# Redesigning a minibinder for a metal-sensitive transcriptional repressor

The target was a metal-sensitive transcriptional repressor from Gordonibacter sp. An230: MVYRRTISMEQQGCCHRKETPRSAALQDDLQKRLNRVIGQLNGVKGMIEDNRYCGDVLVQLAAAESAVHRISEIMLQDHLETCVVEQIQRGNVEVVDEVMQLLRKFSR

The starting design was a 91-residue minibinder: MEEEKKELIYEQVRYTLRLIAEYRVPPREVLKEIADFFLKGPHELSVEALKEFLEKLLEIIKKELPEPNPGELKEVVERNKRVIKKIEELE

Here is the predicted structure of the unmutated complex.
């Protein structure tokens, strides 16, 4: 608990705010995708309450998981095209290691 | 086997990105190709797909970087050849 609050305050102050704003289209797409995932998870809660067949629940969980992963891919691509470009232009070569770590985590 | 191929490609991509970062130019096209390959690319890492990817990166570097050092370009070409050869040996 304390850890999360501390990080949030420090990260909001400087280095963790996006300098290049997302386009309105990208912002709208991300919000719609997130709302759909929320709806999917609410549906899963209802299926579990109703004692639905576990196989059916697992299929819905897999769909939600895939949708979240797609959001992560979109976010990573935007991060590479904006923030990482900006860091390389400033001579921050250490960002290359961050890029490689993120690619490993989110590549299919 | 697929993990071994991925590690060879990750290392070559890391090398290429570090080289580009030293020139401080906007590497937007290079990063876009990297993202496309790793996030949207083929489910199977075929030799042909990897050759195409590495060739695209080299062409972008030649086009986008101001007066790139010829020795550095040769090294990228040599490293690309070694990576492809190792991947062919894994198949």
């Amino acid at each position: 608990m304390v850890y999360r609050r501390t990080i949030s305050m420090e990260q909001q102050g400087c280095c963790h705010r996006k300098e290049t704003p997302r386009s309105a289209a990208l912002q709208d797409d991300l919000q719609k995708r997130l709302n759909r995932v929320i709806g999917q998870l609410n549906g899963v809660k209802g299926m579990i309450e109703d004692n639905r067949y576990c196989g059916d629940v697992l299929v819905q969980l897999a769909a939600a998981e895939s949708a979240v992963h797609r959001i992560s891919e979109i976010m990573l691509q935007d991060h590479l095209e904006t923030c990482v470009v900006e860091q390389i232009q400033r001579g921050n070569v250490e960002v290359v290691d961050e890029v490689m770590q993120l690619l490993r985590k989110f590549s299919r | 086997m697929e993990e071994e191929k991925k590690e060879l490609i990750y290392e070559q991509v890391r090398y290429t990105l570090r080289l580009i970062a030293e020139y401080r130019v906007p590497p937007r096209e290079v990063l876009k190709e990297i993202a496309d390959f790793f996030l949207k690319g083929p489910h199977e890492l075929s030799v042909e797909a990897l050759k195409e990817f590495l060739e695209k990166l080299l062409e972008i570097i030649k086009k986008e970087l101001p007066e790139p050092n010829p020795g550095e370009l040769k090294e990228v070409v040599e490293r690309n050849k070694r990576v492809i050869k190792k991947i062919e040996e894994l198949e």

The site lay along the target's C-terminal helices. The binder's first helix set Tyr10, Val13, Arg14, Leu17 and Ala21 against a nonpolar strip formed by target Ile88, Val93, Val96, Val99, Met100 and Leu103. From its second helix, Leu31 met target Leu80, Val84 and Val85, while Ile34 and Phe38 met target Leu103. All structures and shifts in binding described here were computed from predicted interfaces, and none was measured.

1. Under R14E and A21G, predicted binding was severely impaired. In the binder's first helix, Arg14 had rested on target Met100, and Ala21 on target Ile88 and Val93. The candidate could not be placed reliably on the target. Glycine removes a packing methyl group and tends to weaken helices, a plausible cause, though this pair did not separate the changes.

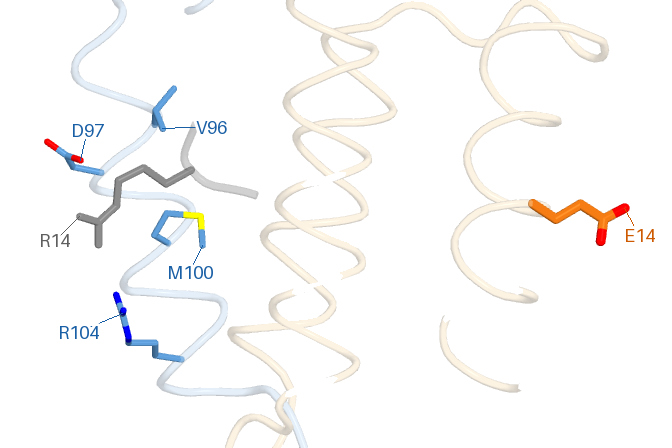
R14E laid onto the earlier design's pose, with the old side chain gray, the new one orange, and target Val96, Asp97, Met100 and Arg104 blue. Here and below, any dashes link polar atoms that lie close in one sampled model; a bond that most other predictions lack is treated as absent in the text.

2. For the modelled complex, H43P was an affinity-neutral change. Neither side chain at this binder loop position made lasting contact with the target. Binder Phe38 gained a backbone hydrogen bond with target Arg108, while binder Lys40 lost its bond to target Gln77. The starting design remained the running best.

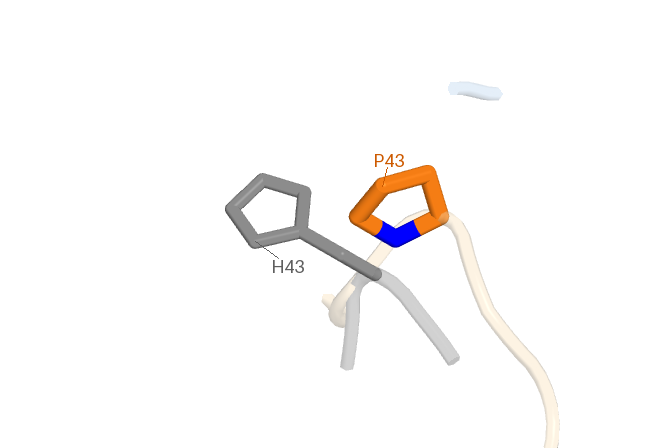
H43P, with no target residue near enough to draw.

3. Y10L with I20L was predicted to enhance affinity, and became the running best. In the first helix, Leu10 kept the tyrosine's contacts with target Met100, Leu103 and Arg104 but gave up its hydrogen bond to Ser107. Binder Leu20 grazed target Ile88, which binder Leu17 now also reached. Better nonpolar packing may have outweighed the lost bond, but neither change could be credited alone.

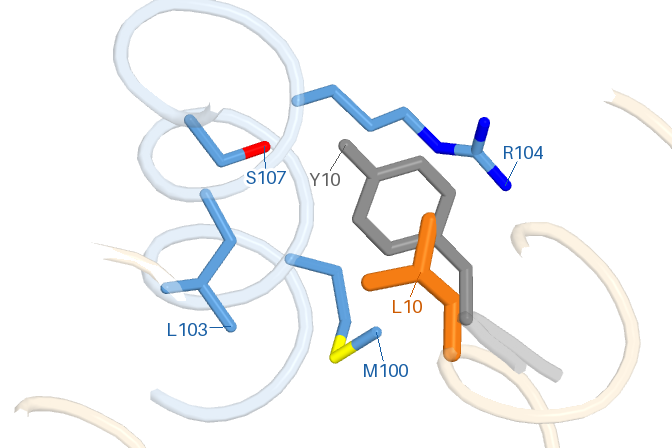
Y10L beside target Met100, Leu103, Arg104 and Ser107.

4. Following V25L, the binder was expected to bind more tightly, and the change was kept. Both valine and leucine at this loop position only brushed target Ile88 and Gln89. Contact with Gln89 passed from binder Pro26 to Pro27, and binder Leu17 lost its contact with Ile88. These small shifts did not clearly explain the gain.

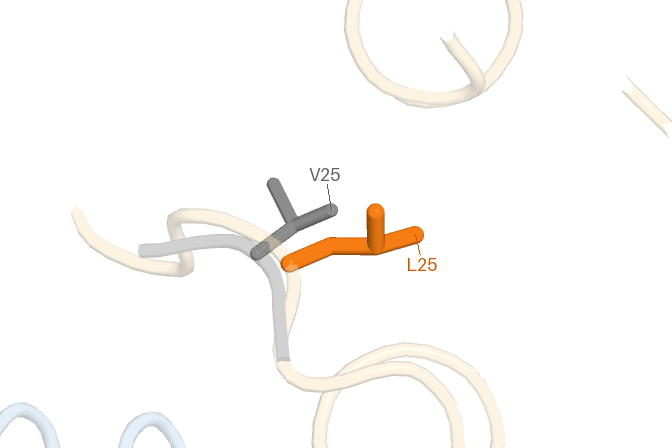
V25L, with no target residue close enough to show.

5. With A21N and P27S, predicted affinity was far lower than for the running best. Binder Ala21 had sat against target Ile88 and Val93, and the binder's loop residue Pro27 against target Val85, Ile88 and Gln89. No dependable bound arrangement emerged. Polar side chains probably suited this largely greasy patch poorly, and both changes were dropped.

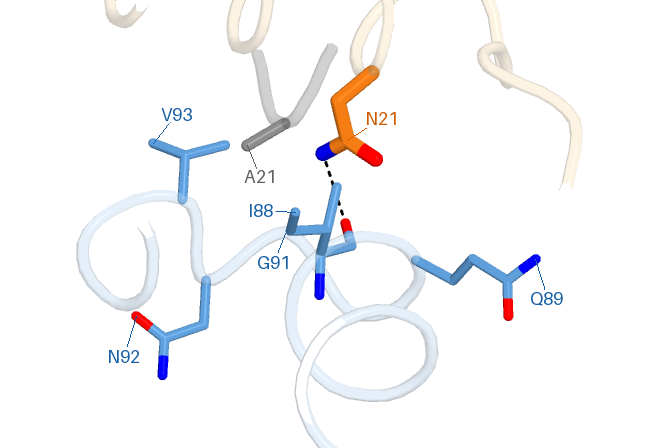
A21N near target Ile88, Gln89, Gly91, Asn92 and Val93.

6. The modelled grip of the V13Y and E22W candidate loosened, so it was set aside. In the first helix, Val13 had nestled against target Met100, which the larger tyrosine only skimmed. Binder Trp22 reached target Val93 no better than glutamate had, and binder Leu17 lost target Val99 while regaining Ile88. The added bulk may have disturbed the fit of the helix.

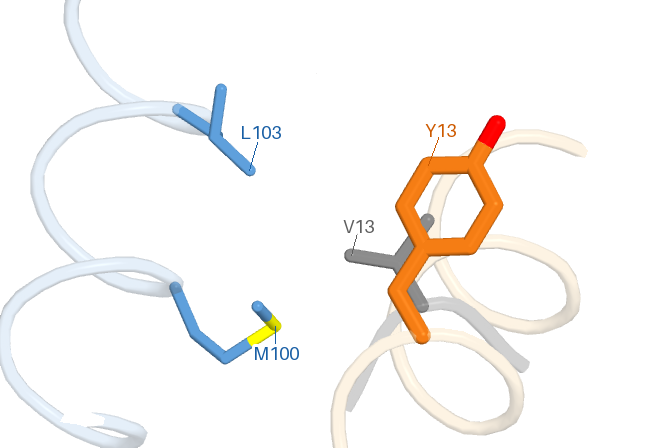
V13Y beside target Met100 and Leu103.

7. Predicted binding under K40G and G71E was greatly impaired, and neither was kept. The binder's loop residue Lys40 had only glancing contacts with target Gln77 and Arg108, which glycine lost. Position 71, in the binder's fourth helix, made no stable contact either way. Binder Leu10 and Leu17 slipped off target Leu103 and Val99, respectively, suggesting an indirect effect that the local contacts did not explain.

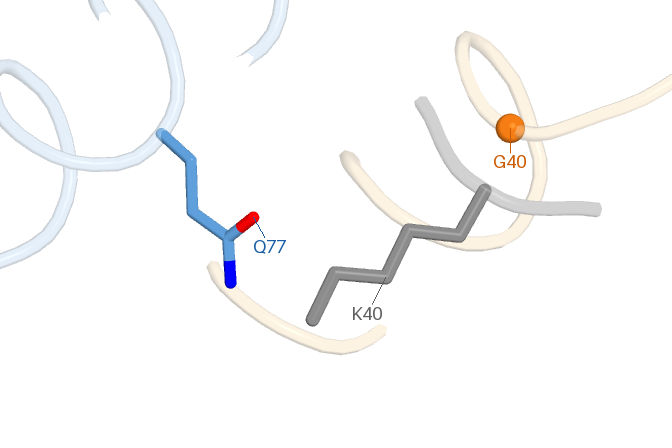
K40G next to target Gln77.

8. In the computed complex, L17N with R24K was strongly affinity-reducing, and the pair was discarded. Binder Leu17 had covered target Val96 and Val99. In the following loop, Arg24 had lain against target Arg90 and Gly91, hydrogen bonding to the Arg90 backbone. The candidate had no trustworthy placement. Asparagine is a poor partner for valines, and lysine may not have reproduced arginine's contacts.

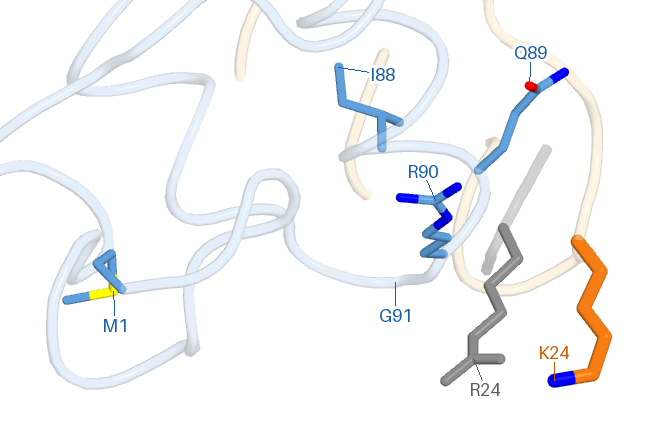
R24K with target Met1, Ile88, Gln89, Arg90 and Gly91.

9. R18I with L31N was predicted to reduce affinity sharply, leaving the running best unchanged. Arg18 in the binder's first helix had leaned on target Val93 and Val96, and Leu31 in its second on target Val84 and Val85. No convincing complex formed in the prediction. Burying a polar amide in place of leucine was a likely cost, although losing the arginine may also have mattered.

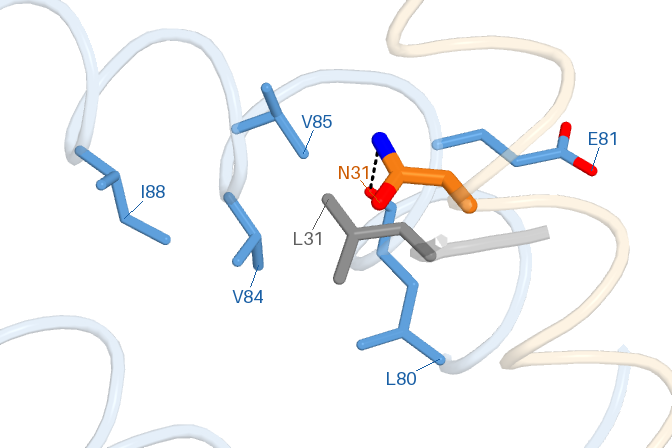
L31N among target Leu80, Glu81, Val84, Val85 and Ile88.

10. Following P27A and H43P, the binder was predicted to hold the target more tightly, and both loop changes were carried forward. Binder Ala27 kept the contact with target Ile88, gave up Val85, and hydrogen bonded through its backbone to Gln89. Unlike proline, alanine has a backbone NH to donate. Binder position 43 traded contact with target Arg108 for a light touch on Ser107. H43P alone had been neutral, which pointed toward P27A, though that was in an earlier design.

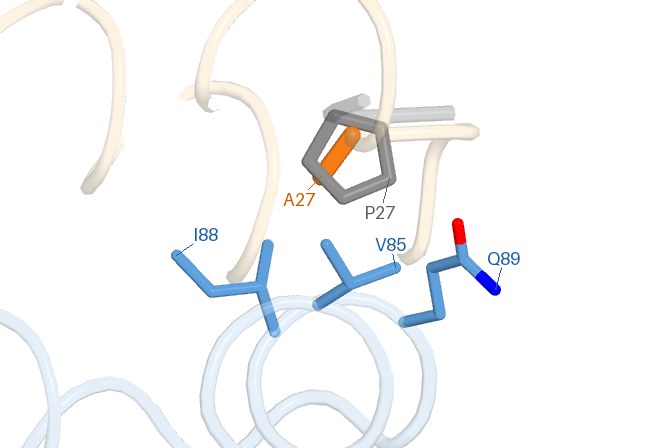
P27A beside target Val85, Ile88 and Gln89.

11. With K40N, computed affinity was similar to that of the running best. Where the loop lysine had hardly reached target Gln77, asparagine hydrogen bonded to both Gln77 and Arg70. However, binder Lys6 lost its bond to the target Ser107 backbone, and binder Pro42 left target Arg108. Gains and losses may have cancelled, and the change was not adopted.

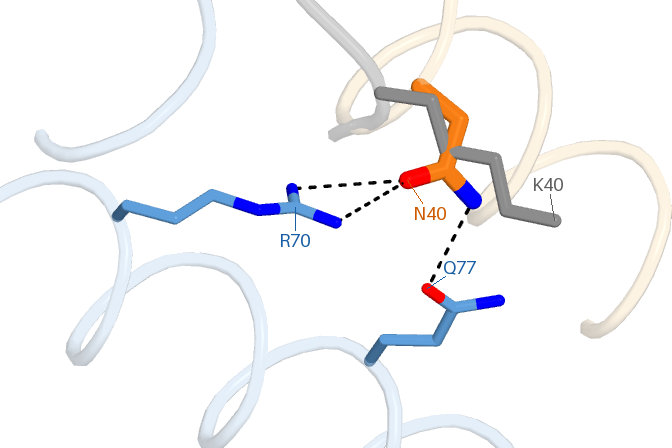
K40N with target Arg70 and Gln77.

12. The predicted grip of the R24W and F38S candidate loosened markedly, and it was dropped. In the binder's loop, Trp24 lay against target Gln89, Arg90 and Gly91 but lacked arginine's bond to the Arg90 backbone. In the second helix, Ser38 made only faint contact where phenylalanine had pressed on target Leu103 and Ser107. Binder Lys6 also lost its bonds to the target's last two residues. Either change could have weakened its end of the interface.

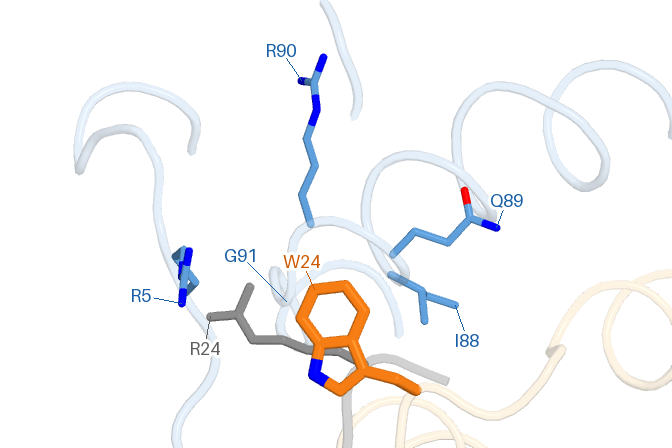
R24W near target Arg5, Ile88, Gln89, Arg90 and Gly91.

13. Under E2N, predicted binding was preserved. This position at the start of the binder's first helix had no persistent target contact as glutamate or asparagine, so its charge probably mattered little. The running best kept Glu2.

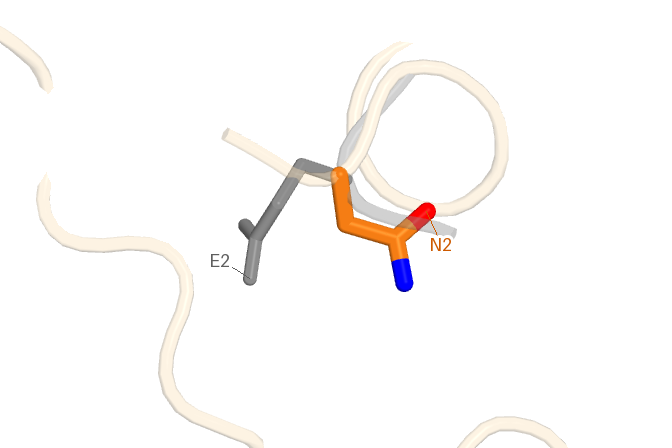
E2N, with no target residue within drawing distance.

14. For the modelled complex, R14E with A35G was affinity-neutral, and was not retained. Binder Glu14 still rested on target Met100, but a salt bridge with target Asp97 became a pairing of like charges. Binder Arg18 formed its own bridge to Asp97, perhaps compensating. In the second helix, Gly35 had less contact with target Gln77, while neighboring Asp36 gained a hydrogen bond to it. This tolerance cast suspicion on A21G in the first candidate, although the background had since changed.

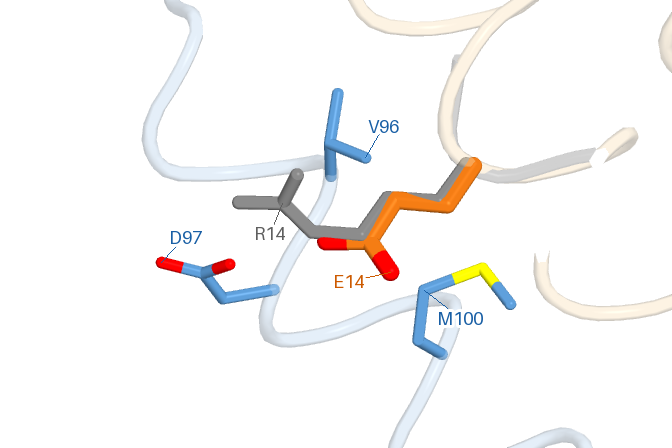
R14E beside target Val96, Asp97 and Met100.

15. I34H was predicted to be strongly affinity-reducing, so isoleucine stayed. From the binder's second helix, Ile34 had pressed against target Leu103, whereas histidine found no stable contact. Binder Leu10 also lost Leu103, and binder Lys6 lost hydrogen bonds to target Ser107 and Arg108. This single change suggested that a polar ring could not replace the branched hydrocarbon supporting the cluster around Leu103.

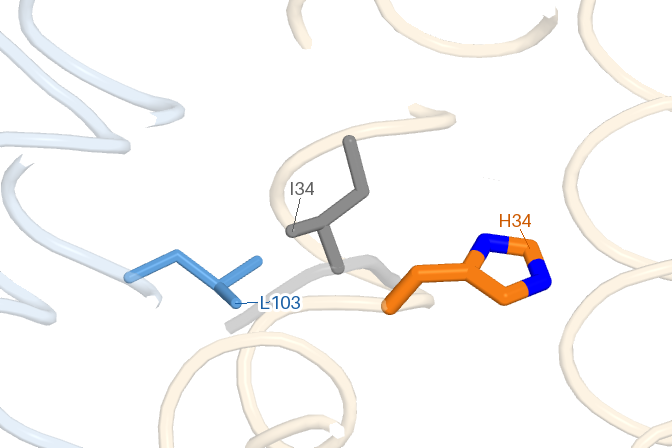
I34H next to target Leu103.

16. Following K40N and N69Y, the binder was expected to bind about as tightly as the running best. Binder Asn40 again hydrogen bonded to target Gln77, as did binder Asp36, while binder Pro42 lost target Arg108. The binder's loop position 69 made no lasting contact before or after. Extra bonds to Gln77 again brought no evident benefit, and neither change was kept.

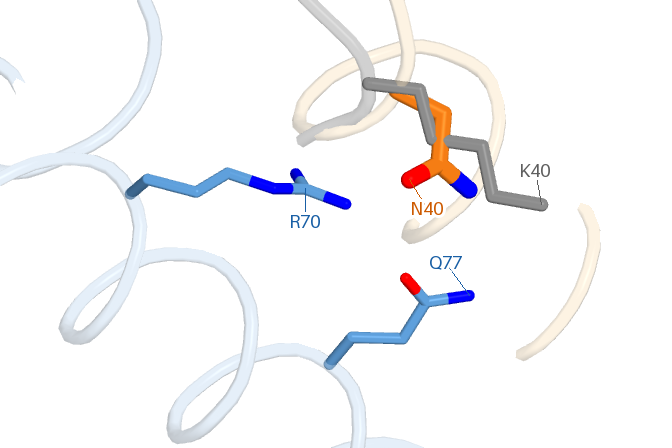
K40N near target Arg70 and Gln77.

17. With L10K and L39Q, predicted affinity was much lower, and the running best stood. Leu10 in the binder's first helix had covered target Met100 and Leu103. The binder's loop residue Leu39 had lain against target Glu73, Leu76 and Gln77, with a backbone hydrogen bond to Arg70. The candidate could not be positioned with confidence, plausibly because charged and polar groups had replaced two nonpolar anchors.

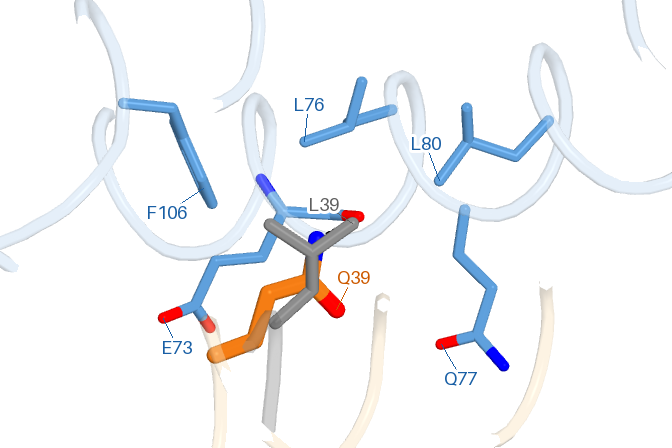
L39Q among target Glu73, Leu76, Gln77, Leu80 and Phe106.

The best design overall was candidate 10, carrying Y10L, I20L, V25L, P27A and H43P. Its interface was modelled with confidence, and its predicted binding was far better than that of the starting design.

Its sequence was: MEEEKKELILEQVRYTLRLLAEYRLPAREVLKEIADFFLKGPPELSVEALKEFLEKLLEIIKKELPEPNPGELKEVVERNKRVIKKIEELE

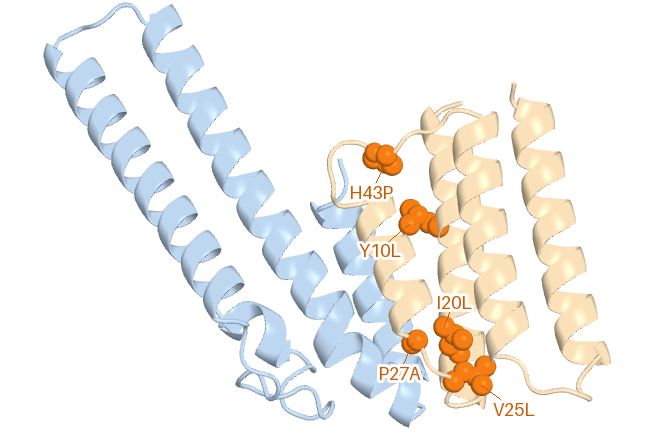
The final complex, with the target pale blue, the binder pale orange and the side chains that differ from the start as orange spheres.

The predictions favored a binder that covered the target's nonpolar strip with closely fitting hydrophobic side chains. Binder Leu10, Val13, Ile34 and Phe38 gathered around target Met100 and Leu103. Binder Leu17 and Leu31 covered the target's valines, binder Leu39 met target Leu76, and small alanines at binder positions 21 and 27 fitted against target Ile88. Leucines at binder positions 20 and 25 accompanied gains despite little direct contact. At the edges, the favored design made hydrogen bonds through its Lys6, its Arg24 and its Ala27 backbone.

The predictions argued against polar replacements at the hydrophobic positions, most directly at binder position 34, since the other evidence came from paired changes. With that same caveat, they disfavored glycine at binder positions 21 and 40, a bulky ring at 13, and replacing Arg24. Additional hydrogen bonds to target Gln77 offered no predicted advantage.